User: Which surface of the target does this antibody Fv cover? The target is an anti-sigma factor antagonist from Bacteroidaceae, possibly a single domain of it.

Target: MNVAIIQNGEETVAKVDGRLDTLSATELGDSLSAYTCTPQINLVLDCSGLEYISSAGLRILLMLHKSIVSKKGKFILRHLNPEVKSVFDMTGFSQILTLE

Starting Fv: VH: QVQLQQSDAELVKPGASVKISCKASGYTFTDYRMHWAKQKPEQGLEWIGYINPYSGKTKYNEKFKGKATLTADKSSSTAYMQLNSLTSEDSAVYFCKRASPEHWGQGTTLTVSS VL: DIQMTQSPASLSVSVGETVTITCRASENIDFLVAWYQQKQGKSPQLLVYAAEYLEDGVPSRFSGSGSGTQYSLKINSLQSEDFGSYYCQHTLRLPLTFGGGTRLEIK

Backbone model:
């Protein structure tokens, strides 16, 4: 899994590619830890290259969401493909996370 | 308001086929999978499968492959489930469901009787 | 397939009591469990998703908890409208199997 981070105006955009599974979930959490500690961060996860998500992947997204929201930040996921989106719908994560 | 309106109860003979409809309104039909579930009297719920109304792609519980066929009509915003070679084991209430936010159809009772 | 073993199968309780319904998965389902309420003659209604999150409009007397293979639905201070059947369902992978149900009856 690859993570590329870019500042786009007020948004911090993390582009993720590949699979979000047990190992890569840990890597994603580590890559984004500095941003989840930043008060009022505006973090966007660009999921256009995200091909697969496991329960471990959902757990790390939940942890990121809780950390960011607790510090009055925004956590937004963009460009989920239909297969990954259906996992979010099926598990109820579409109601927890902000999907655009 | 999101609504899923299912077709009326059916009474059929063994060996027949039936096609249950689920008409969606209040949302963009092609944006969500449509799931189907079976509930027999005095037994629990069973997940049958889903259809992606945009592509027509389906996934089935292996238990229902060959028994159930899921289709969707984009122009009428209606999902369908056809059940073939009916036996008394197919007598149940069948539900359609959209996930997240969740909405259920009212159920369609199927009675297979000699 | 993942099997969901739900207990008890039925329970007689009085209004005001606290009820706990449990669900055991045949393998780790990693918090991906939903709980449903179904009243007689009605379709199921989602109460809890992702183990602990309440669906909008669900009273706070309902709560979900658990991890790994063991999950619970708790109803504090039971109300008359809470009688009916309850089902767990895992959402880890297809097929999305349900527990056998718990019928909650007024004592």
């Amino acid at each position: 899994m690859n993570v590329a981070i870019i500042q786009n105006g007020e948004e911090t955009v993390a582009k993720v590619d590949g699979r979000l599974d047990t190992l890569s979930a840990t890597e994603l959490g580590d890559s984004l830890s500095a941003y989840t500690c930043t008060p009022q961060i505006n973090l966007v996860l660009d999921c256009s290259g995200l091909e697969y998500i496991s329960s471990a992947g959902l757990r790390i997204l939940l942890m990121l969401h809780k950390s960011i929201v607790s510090k009055k930040g925004k956590f937004i996921l963009r460009h989920l493909n239909p297969e990954v989106k259906s996992v979010f719908d099926m598990t109820g994560f579409s109601q927890i996370l902000t999907l655009e | 308001q999101v609504q899923l309106q299912q077709s009326d109860a059916e009474l059929v003979k063994p060996g027949a086929s039936v096609k249950i409809s689920c008409k969606a309104s209040g949302y963009t039909f092609t944006d969500y999978r449509m799931h189907w579930a079976k509930q027999k009297p005095e037994q629990g719920l069973e997940w049958i499968g889903y259809i992606n109304p945009y592509s027509g792609k389906t996934k089935y519980n292996e238990k229902f492959k060959g028994k159930a066929t899921l289709t969707a009509d984009k122009s009428s915003s209606t999902a369908y489930m056809q059940l073939n070679s009916l036996t008394s084991e197919d007598s149940a209430v069948y539900f359609c469901k959209r996930a997240s936010p969740e909405h259920w159809g009212q159920g369609t009772t199927l009675t297979v009787s000699s | 397939d993942i099997q969901m073993t739900q207990s008890p199968a039925s329970l007689s309780v009085s209004v005001g009591e606290t009820v706990t319904i449990t669900c055991r998965a045949s393998e780790n389902i990693d918090f991906l469990v939903a709980w449903y309420q179904q009243k007689q003659g009605k379709s199921p209604q989602l109460l809890v998703y992702a183990a602990e999150y309440l669906e909008d409009g669900v009273p706070s007397r309902f709560s979900g908890s658990g991890s790994g293979t063991q999950y619970s639905l708790k109803i504090n201070s039971l109300q008359s409208e809470d009688f009916g059947s309850y089902y767990c369902q895992h959402t880890l992978r297809l097929p999305l199997t349900f527990g056998g149900g718990t019928r909650l009856e007024i004592k």

Reply: It covers a mostly helical face. Target L58, L62, M90, F93 and I96 provide hydrophobic surface, alongside polar S55, R59, K66, S86, D89 and Q95. I label binder residues heavy or light, numbered sequentially along each chain. All structures and binding effects here, however plausible, are computed rather than measured.

User: Can the heavy S100→Q candidate out-bind the starting design?

Reply: No, it is predicted to fall short, so the start remains the current lead. In CDR-H3, serine rests against target D89. Glutamine instead reaches target G92 and hydrogen-bonds to Q95, while heavy A99 also leaves D89. The fit against D89 may matter more than the new bond.

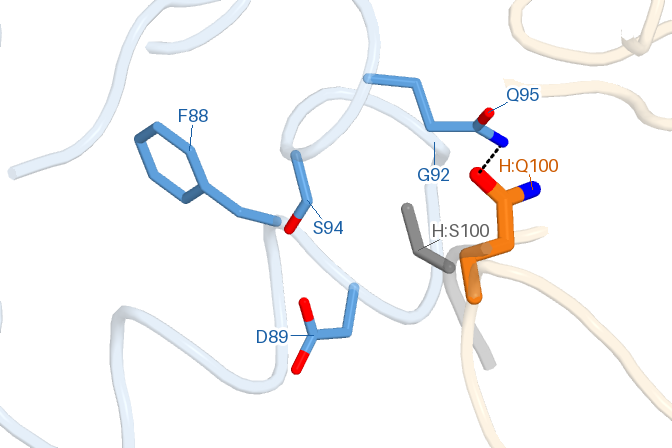
Heavy S100→Q near target D89, G92 and Q95, with the old side chain gray, the new one orange and target residues blue. Only one of the repeated predictions is pictured each time, with dashes for its possible hydrogen bonds; the text goes by what most predictions agree on, which may be fewer bonds.

User: Compared with the current lead, does heavy Y54→G improve binding?

Reply: Yes, predicted binding improves, and this becomes the current lead. Neither residue at this CDR-H2 position makes steady contact with the target, and light Y53 loses its hydrogen bond to target K66. The contacts do not explain the gain.

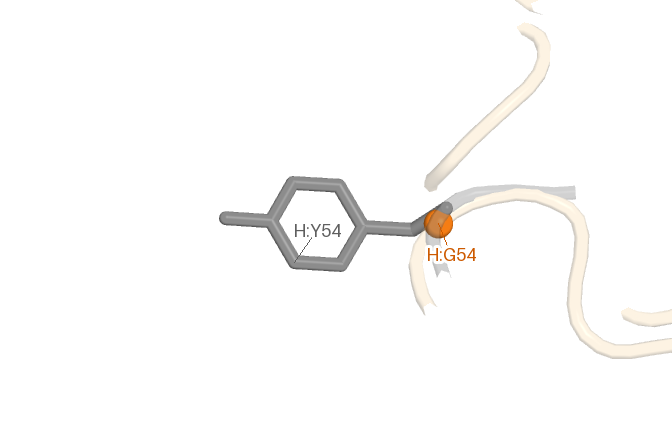
Heavy Y54→G, with no target residue close enough to draw.

User: Does light F31→N still hold onto the target as well?

Reply: No, it is predicted to hold on far less well. The CDR-L1 phenylalanine lies against target R59 and F93. With asparagine, the complex has no reliable modelled arrangement, so its contacts are unknown. A small polar amide is probably a poor substitute for a broad hydrophobic ring here.

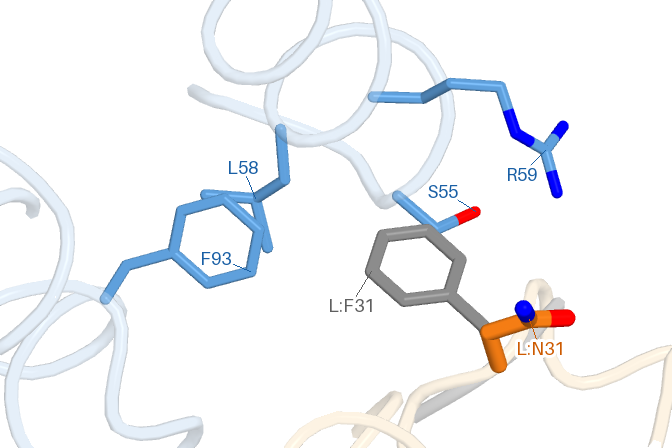
Light F31→N laid onto the earlier design's pose, near target S55, L58, R59 and F93.

User: Does binding get worse or better with heavy Y32→S?

Reply: Most likely neither, by the prediction, so tyrosine stays. This CDR-H1 ring only grazes target K85 and D89, and serine makes no lasting contact. Light Y53 gains contact with target L62 and a hydrogen bond to K66, while heavy A99 leaves target D89. The ring seems to contribute little.

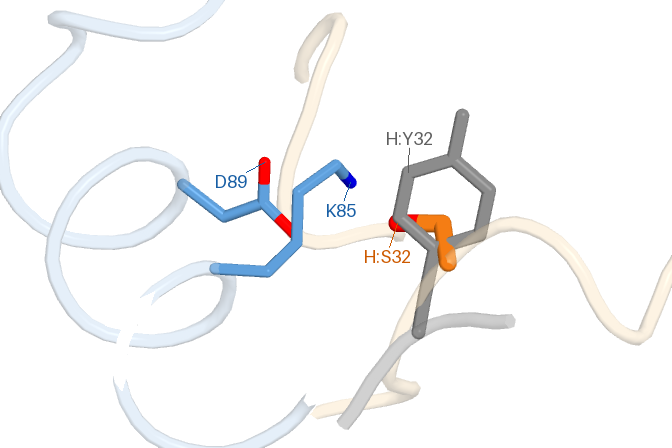
Heavy Y32→S beside target K85 and D89.

User: Is heavy R33→N a stronger binder than the current lead, or a weaker one?

Reply: A stronger one, as modelled, and the change is kept. In CDR-H1, arginine hydrogen-bonds to the backbone of target P82, forms a salt bridge with E83 and touches S86. Asparagine trades these for a hydrogen bond to S86, while light Y53 meets target L62 and light L94 meets target M90. The shorter side chain may let those hydrophobic surfaces settle together.

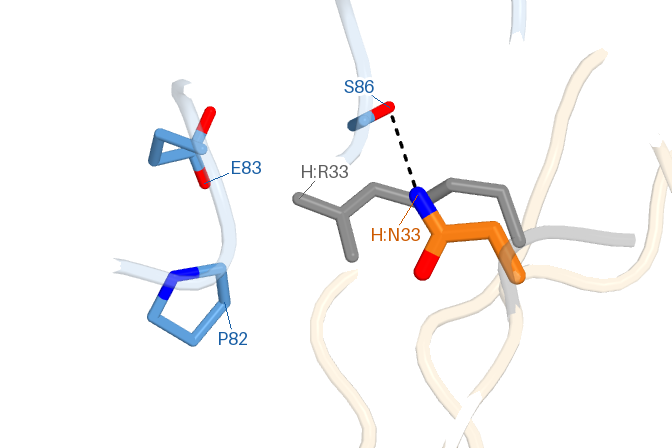
Heavy R33→N near target P82, E83 and S86.

User: Can light E52→D out-bind this new lead?

Reply: No, they are predicted to tie, and glutamate stays. In the current lead this CDR-L2 residue only brushes target K66. The shorter aspartate has no steady partner, and light Y53 leaves target L62. Reaching the lysine appears to be worth little.

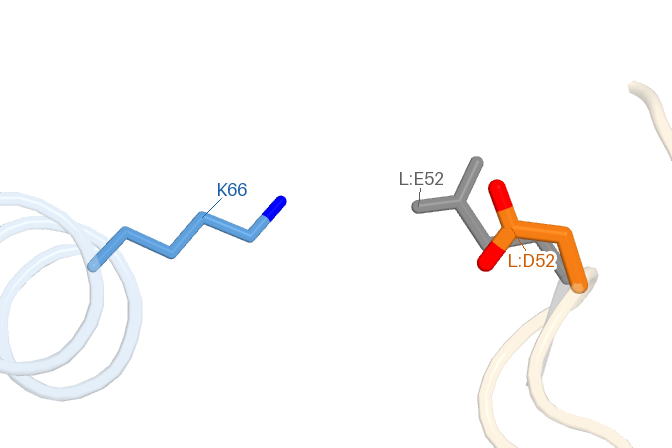
Light E52→D beside target K66.

User: Does heavy N33→Q improve on the current lead?

Reply: No, computed binding declines. Glutamine, a methylene longer, touches target S86 without asparagine's hydrogen bond, and heavy A99 leaves target D89. Those losses apparently outweigh the gains: heavy Y50 against target M90, heavy S100 hydrogen-bonded to target Q95, and a salt bridge from light E52 to target K66.

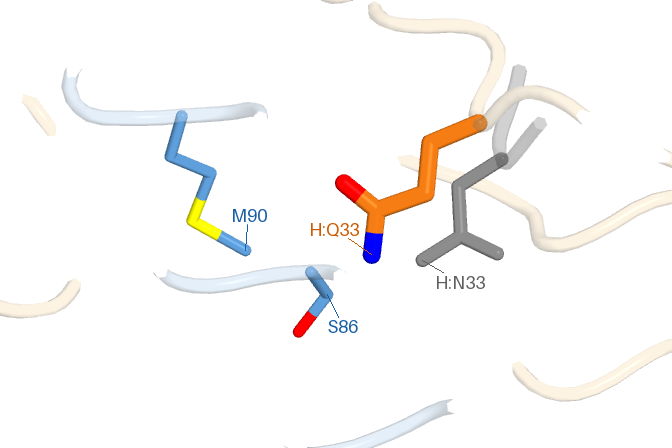
Heavy N33→Q near target S86 and M90.

User: Does light L94→W hold on as well as the current lead?

Reply: No, its predicted hold is far weaker. Both side chains at this CDR-L3 position contact target M90. With tryptophan, however, heavy H35 loses M90 and heavy N33 loses its bond to target S86, although heavy S100 gains one to target Q95. The bulky indole may crowd the heavy chain away.

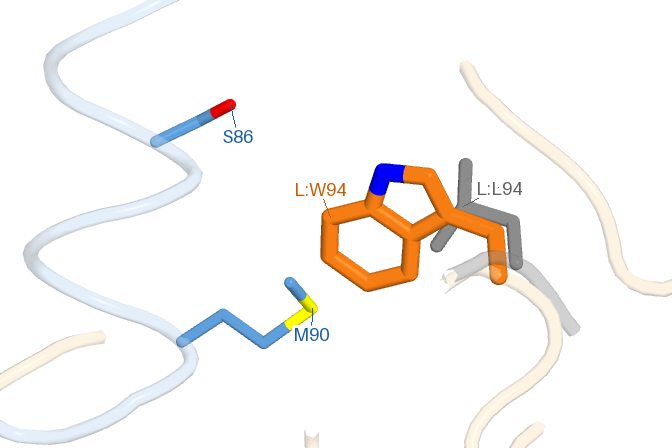
Light L94→W near target S86 and M90.

User: Is binding worse or better with heavy N33→H?

Reply: Neither is expected, so asparagine stays. Histidine rests on target S86 and hydrogen-bonds to E83 instead. Heavy N52 also bonds to target E83, heavy K57 goes from a salt bridge to simple contact there, and light Y53 leaves target L62. Perhaps a compact hydrogen-bonding residue fits better here than the longer glutamine or arginine.

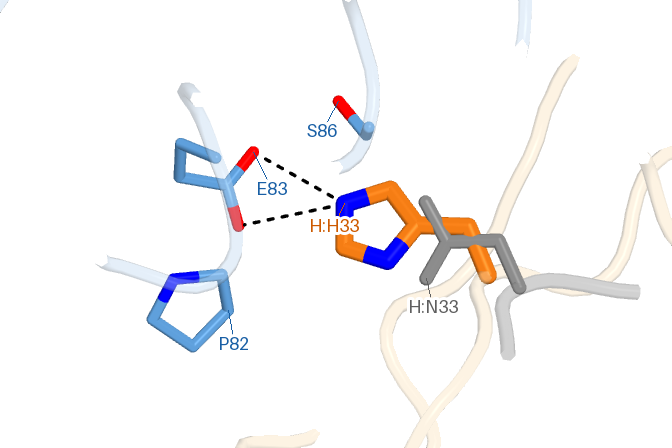
Heavy N33→H near target P82, E83 and S86.

User: Which describes light L92→M, a stronger binder or a weaker one?

Reply: Neither; it is predicted to bind equivalently and is not kept. In CDR-L3, leucine skims target S55, whereas methionine lies against it, and light Y53 loses target L62. Extra nonpolar contact with a small polar residue probably offers little.

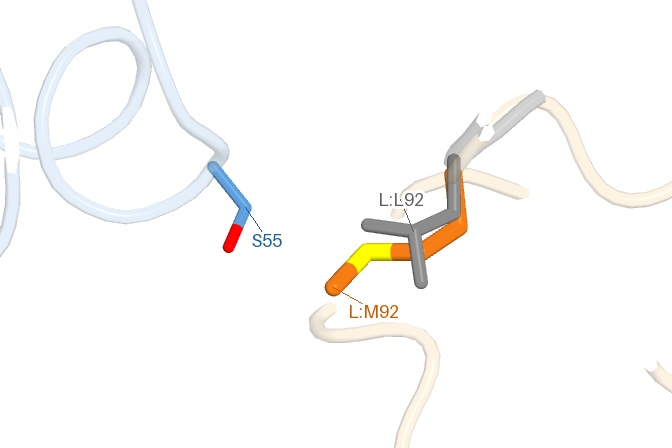
Light L92→M beside target S55.

User: Can the light F31→V candidate out-bind the current lead?

Reply: No, it falls short in the prediction. Valine keeps none of the ring's contact with target R59 and F93. The bond from heavy N33 to target S86 also goes, as does light Y53's contact with target L62. Taken with the asparagine result, this suggests that the position needs reach as well as hydrophobicity.

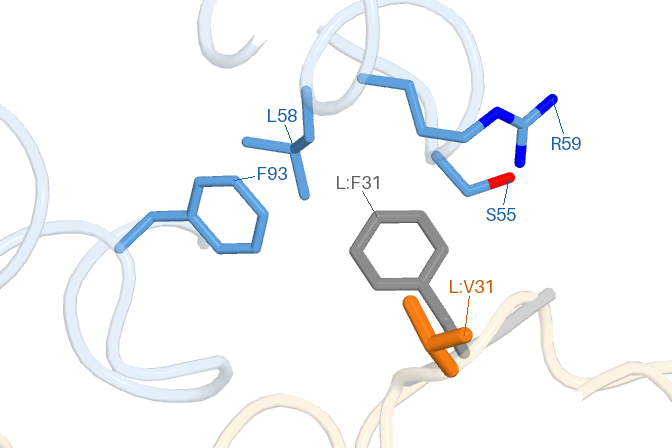
Light F31→V near target S55, L58, R59 and F93.

User: Against the current lead, is binding improved with light A50→Y?

Reply: Yes, modelled binding improves, making this the current lead. Alanine in CDR-L2 hardly reaches target T91 and F93, while tyrosine nestles against target L62, F93 and I96. Covering this hydrophobic patch seems to outweigh the cost: light F31 leaves target R59 and F93, and light L32 leaves target L58.

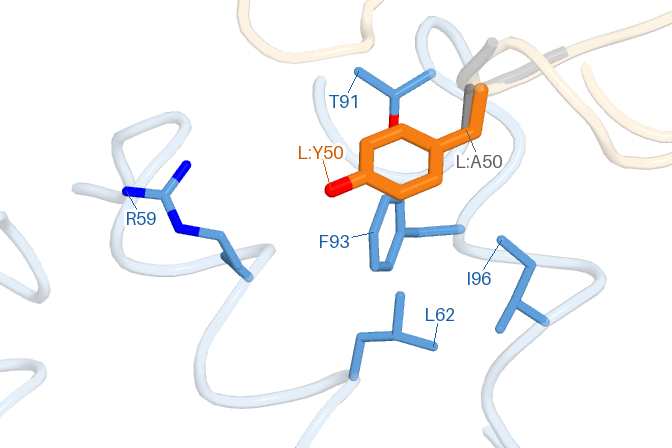
Light A50→Y among target R59, L62, T91, F93 and I96.

User: Does light Y50→M hold onto the target just as well?

Reply: No, it is expected to hold on less well, so tyrosine stays. Methionine keeps target F93 and I96 but exchanges L62 for T91. Light F31 regains target R59 and light L32 regains target L58. Even so, a flat, rigid ring seems to suit the patch better than a flexible chain.

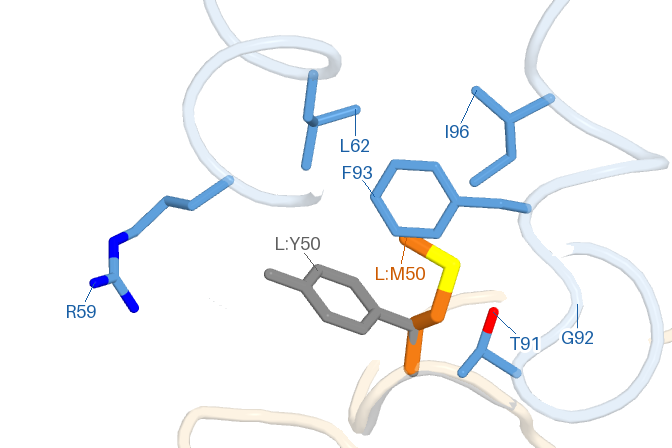
Light Y50→M among target L62, T91, F93 and I96.

User: Does light L96→V make binding worse or better?

Reply: Most likely neither, as computed, and leucine stays. This CDR-L3 leucine sits against target M90, which the shorter valine only just reaches. Other binder residues around that methionine may make the loss tolerable.

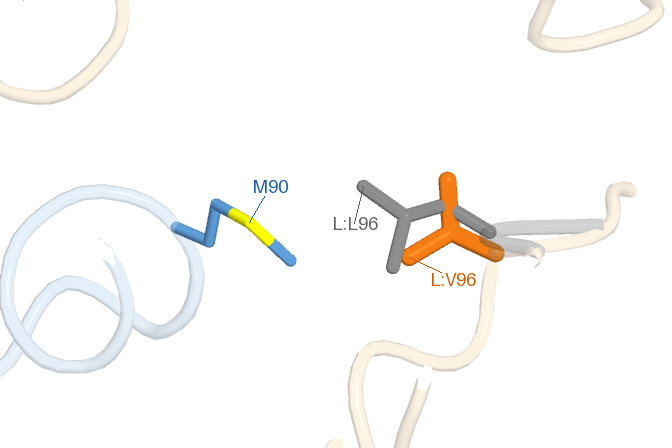
Light L96→V beside target M90.

User: Is the heavy P101→F candidate stronger or weaker than the current lead?

Reply: Far weaker, by the prediction. The CDR-H3 proline grazes target Q95; phenylalanine presses on G92 and Q95, and the binder shifts position. Light F31 picks up target L58, R59 and F93, but heavy N33, H35 and S100 lose target S86, M90 and D89, respectively. Added bulk, or the loss of proline's rigidity, may unseat the heavy chain.

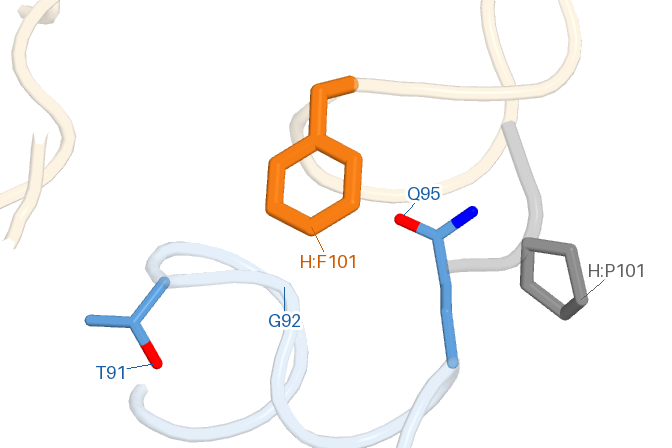
Heavy P101→F, with the old binder laid onto the new pose, near target T91, G92 and Q95.

User: Can light T91→A out-bind the current lead?

Reply: No, the prediction is a tie, so threonine stays. This CDR-L3 residue contacts target M90 and target T91. Alanine keeps only the latter, and light L94 also leaves target M90. Again, some trimming around the methionine appears tolerable.

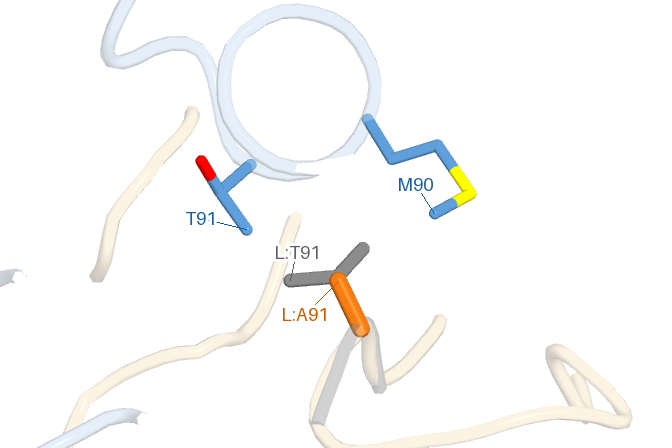
Light T91→A beside target M90 and T91.

User: Does heavy Y50→E improve binding over the current lead?

Reply: No, predicted binding is on a par, and the change is not kept. The CDR-H2 tyrosine lightly brushes target S86 and M90, while glutamate has no stable contact. Heavy D31 gains a backbone hydrogen bond to target K85, and heavy K59 a salt bridge to target E83. These may offset heavy N33 losing target S86 and heavy H35 losing target M90.

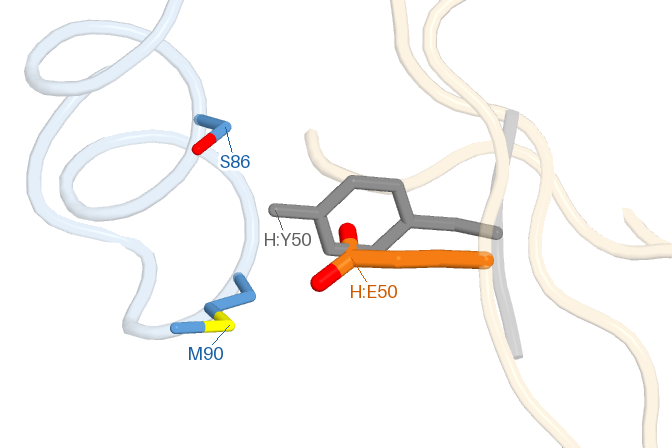
Heavy Y50→E near target S86 and M90.

User: Which design comes out best overall?

Reply: The one with heavy Y54→G + heavy R33→N + light A50→Y. It is predicted to bind far better than the start, with a confidently modelled interface.

Final Fv: VH: QVQLQQSDAELVKPGASVKISCKASGYTFTDYNMHWAKQKPEQGLEWIGYINPGSGKTKYNEKFKGKATLTADKSSSTAYMQLNSLTSEDSAVYFCKRASPEHWGQGTTLTVSS VL: DIQMTQSPASLSVSVGETVTITCRASENIDFLVAWYQQKQGKSPQLLVYYAEYLEDGVPSRFSGSGSGTQYSLKINSLQSEDFGSYYCQHTLRLPLTFGGGTRLEIK

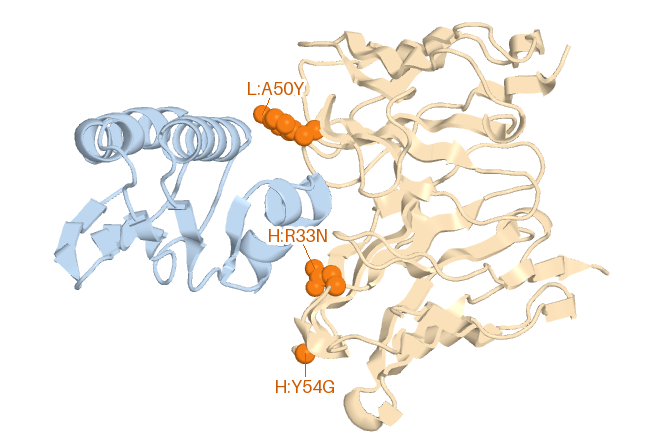
The whole final complex, with the target pale blue, the binder pale orange and the side chains that differ from the start as orange spheres.

User: What does this target want from a binder?

Reply: The predictions favor aromatic cover for its hydrophobic patch: light Y50 over target L62, F93 and I96, with light Y49 and Y53 also on I96. Target M90 is surrounded by heavy H35 and light T91, L94 and L96, and a smaller side chain is tolerated at either light 91 or light 96.

On the polar surface, they favor compact asparagine or histidine at heavy 33 beside target S86, and small heavy A99 and S100 against target D89. Glycine is preferred to tyrosine at heavy 54, for no reason the contacts reveal. Light D30 pairs with target S55 and R59, light E55 with target Q95, and heavy K57 with target E83, while light L32 rests on target S55 and T91, though no candidate tests these positions.

The predictions argue against tryptophan at light 94, phenylalanine at heavy 101, glutamine at heavy 33 or 100, and methionine at light 50. They also disfavor replacing the light F31 ring with asparagine or valine, at least while light 50 is alanine. Overall, they favor added bulk where it covers the hydrophobic patch and leaves the heavy chain seated on target S86, D89 and M90.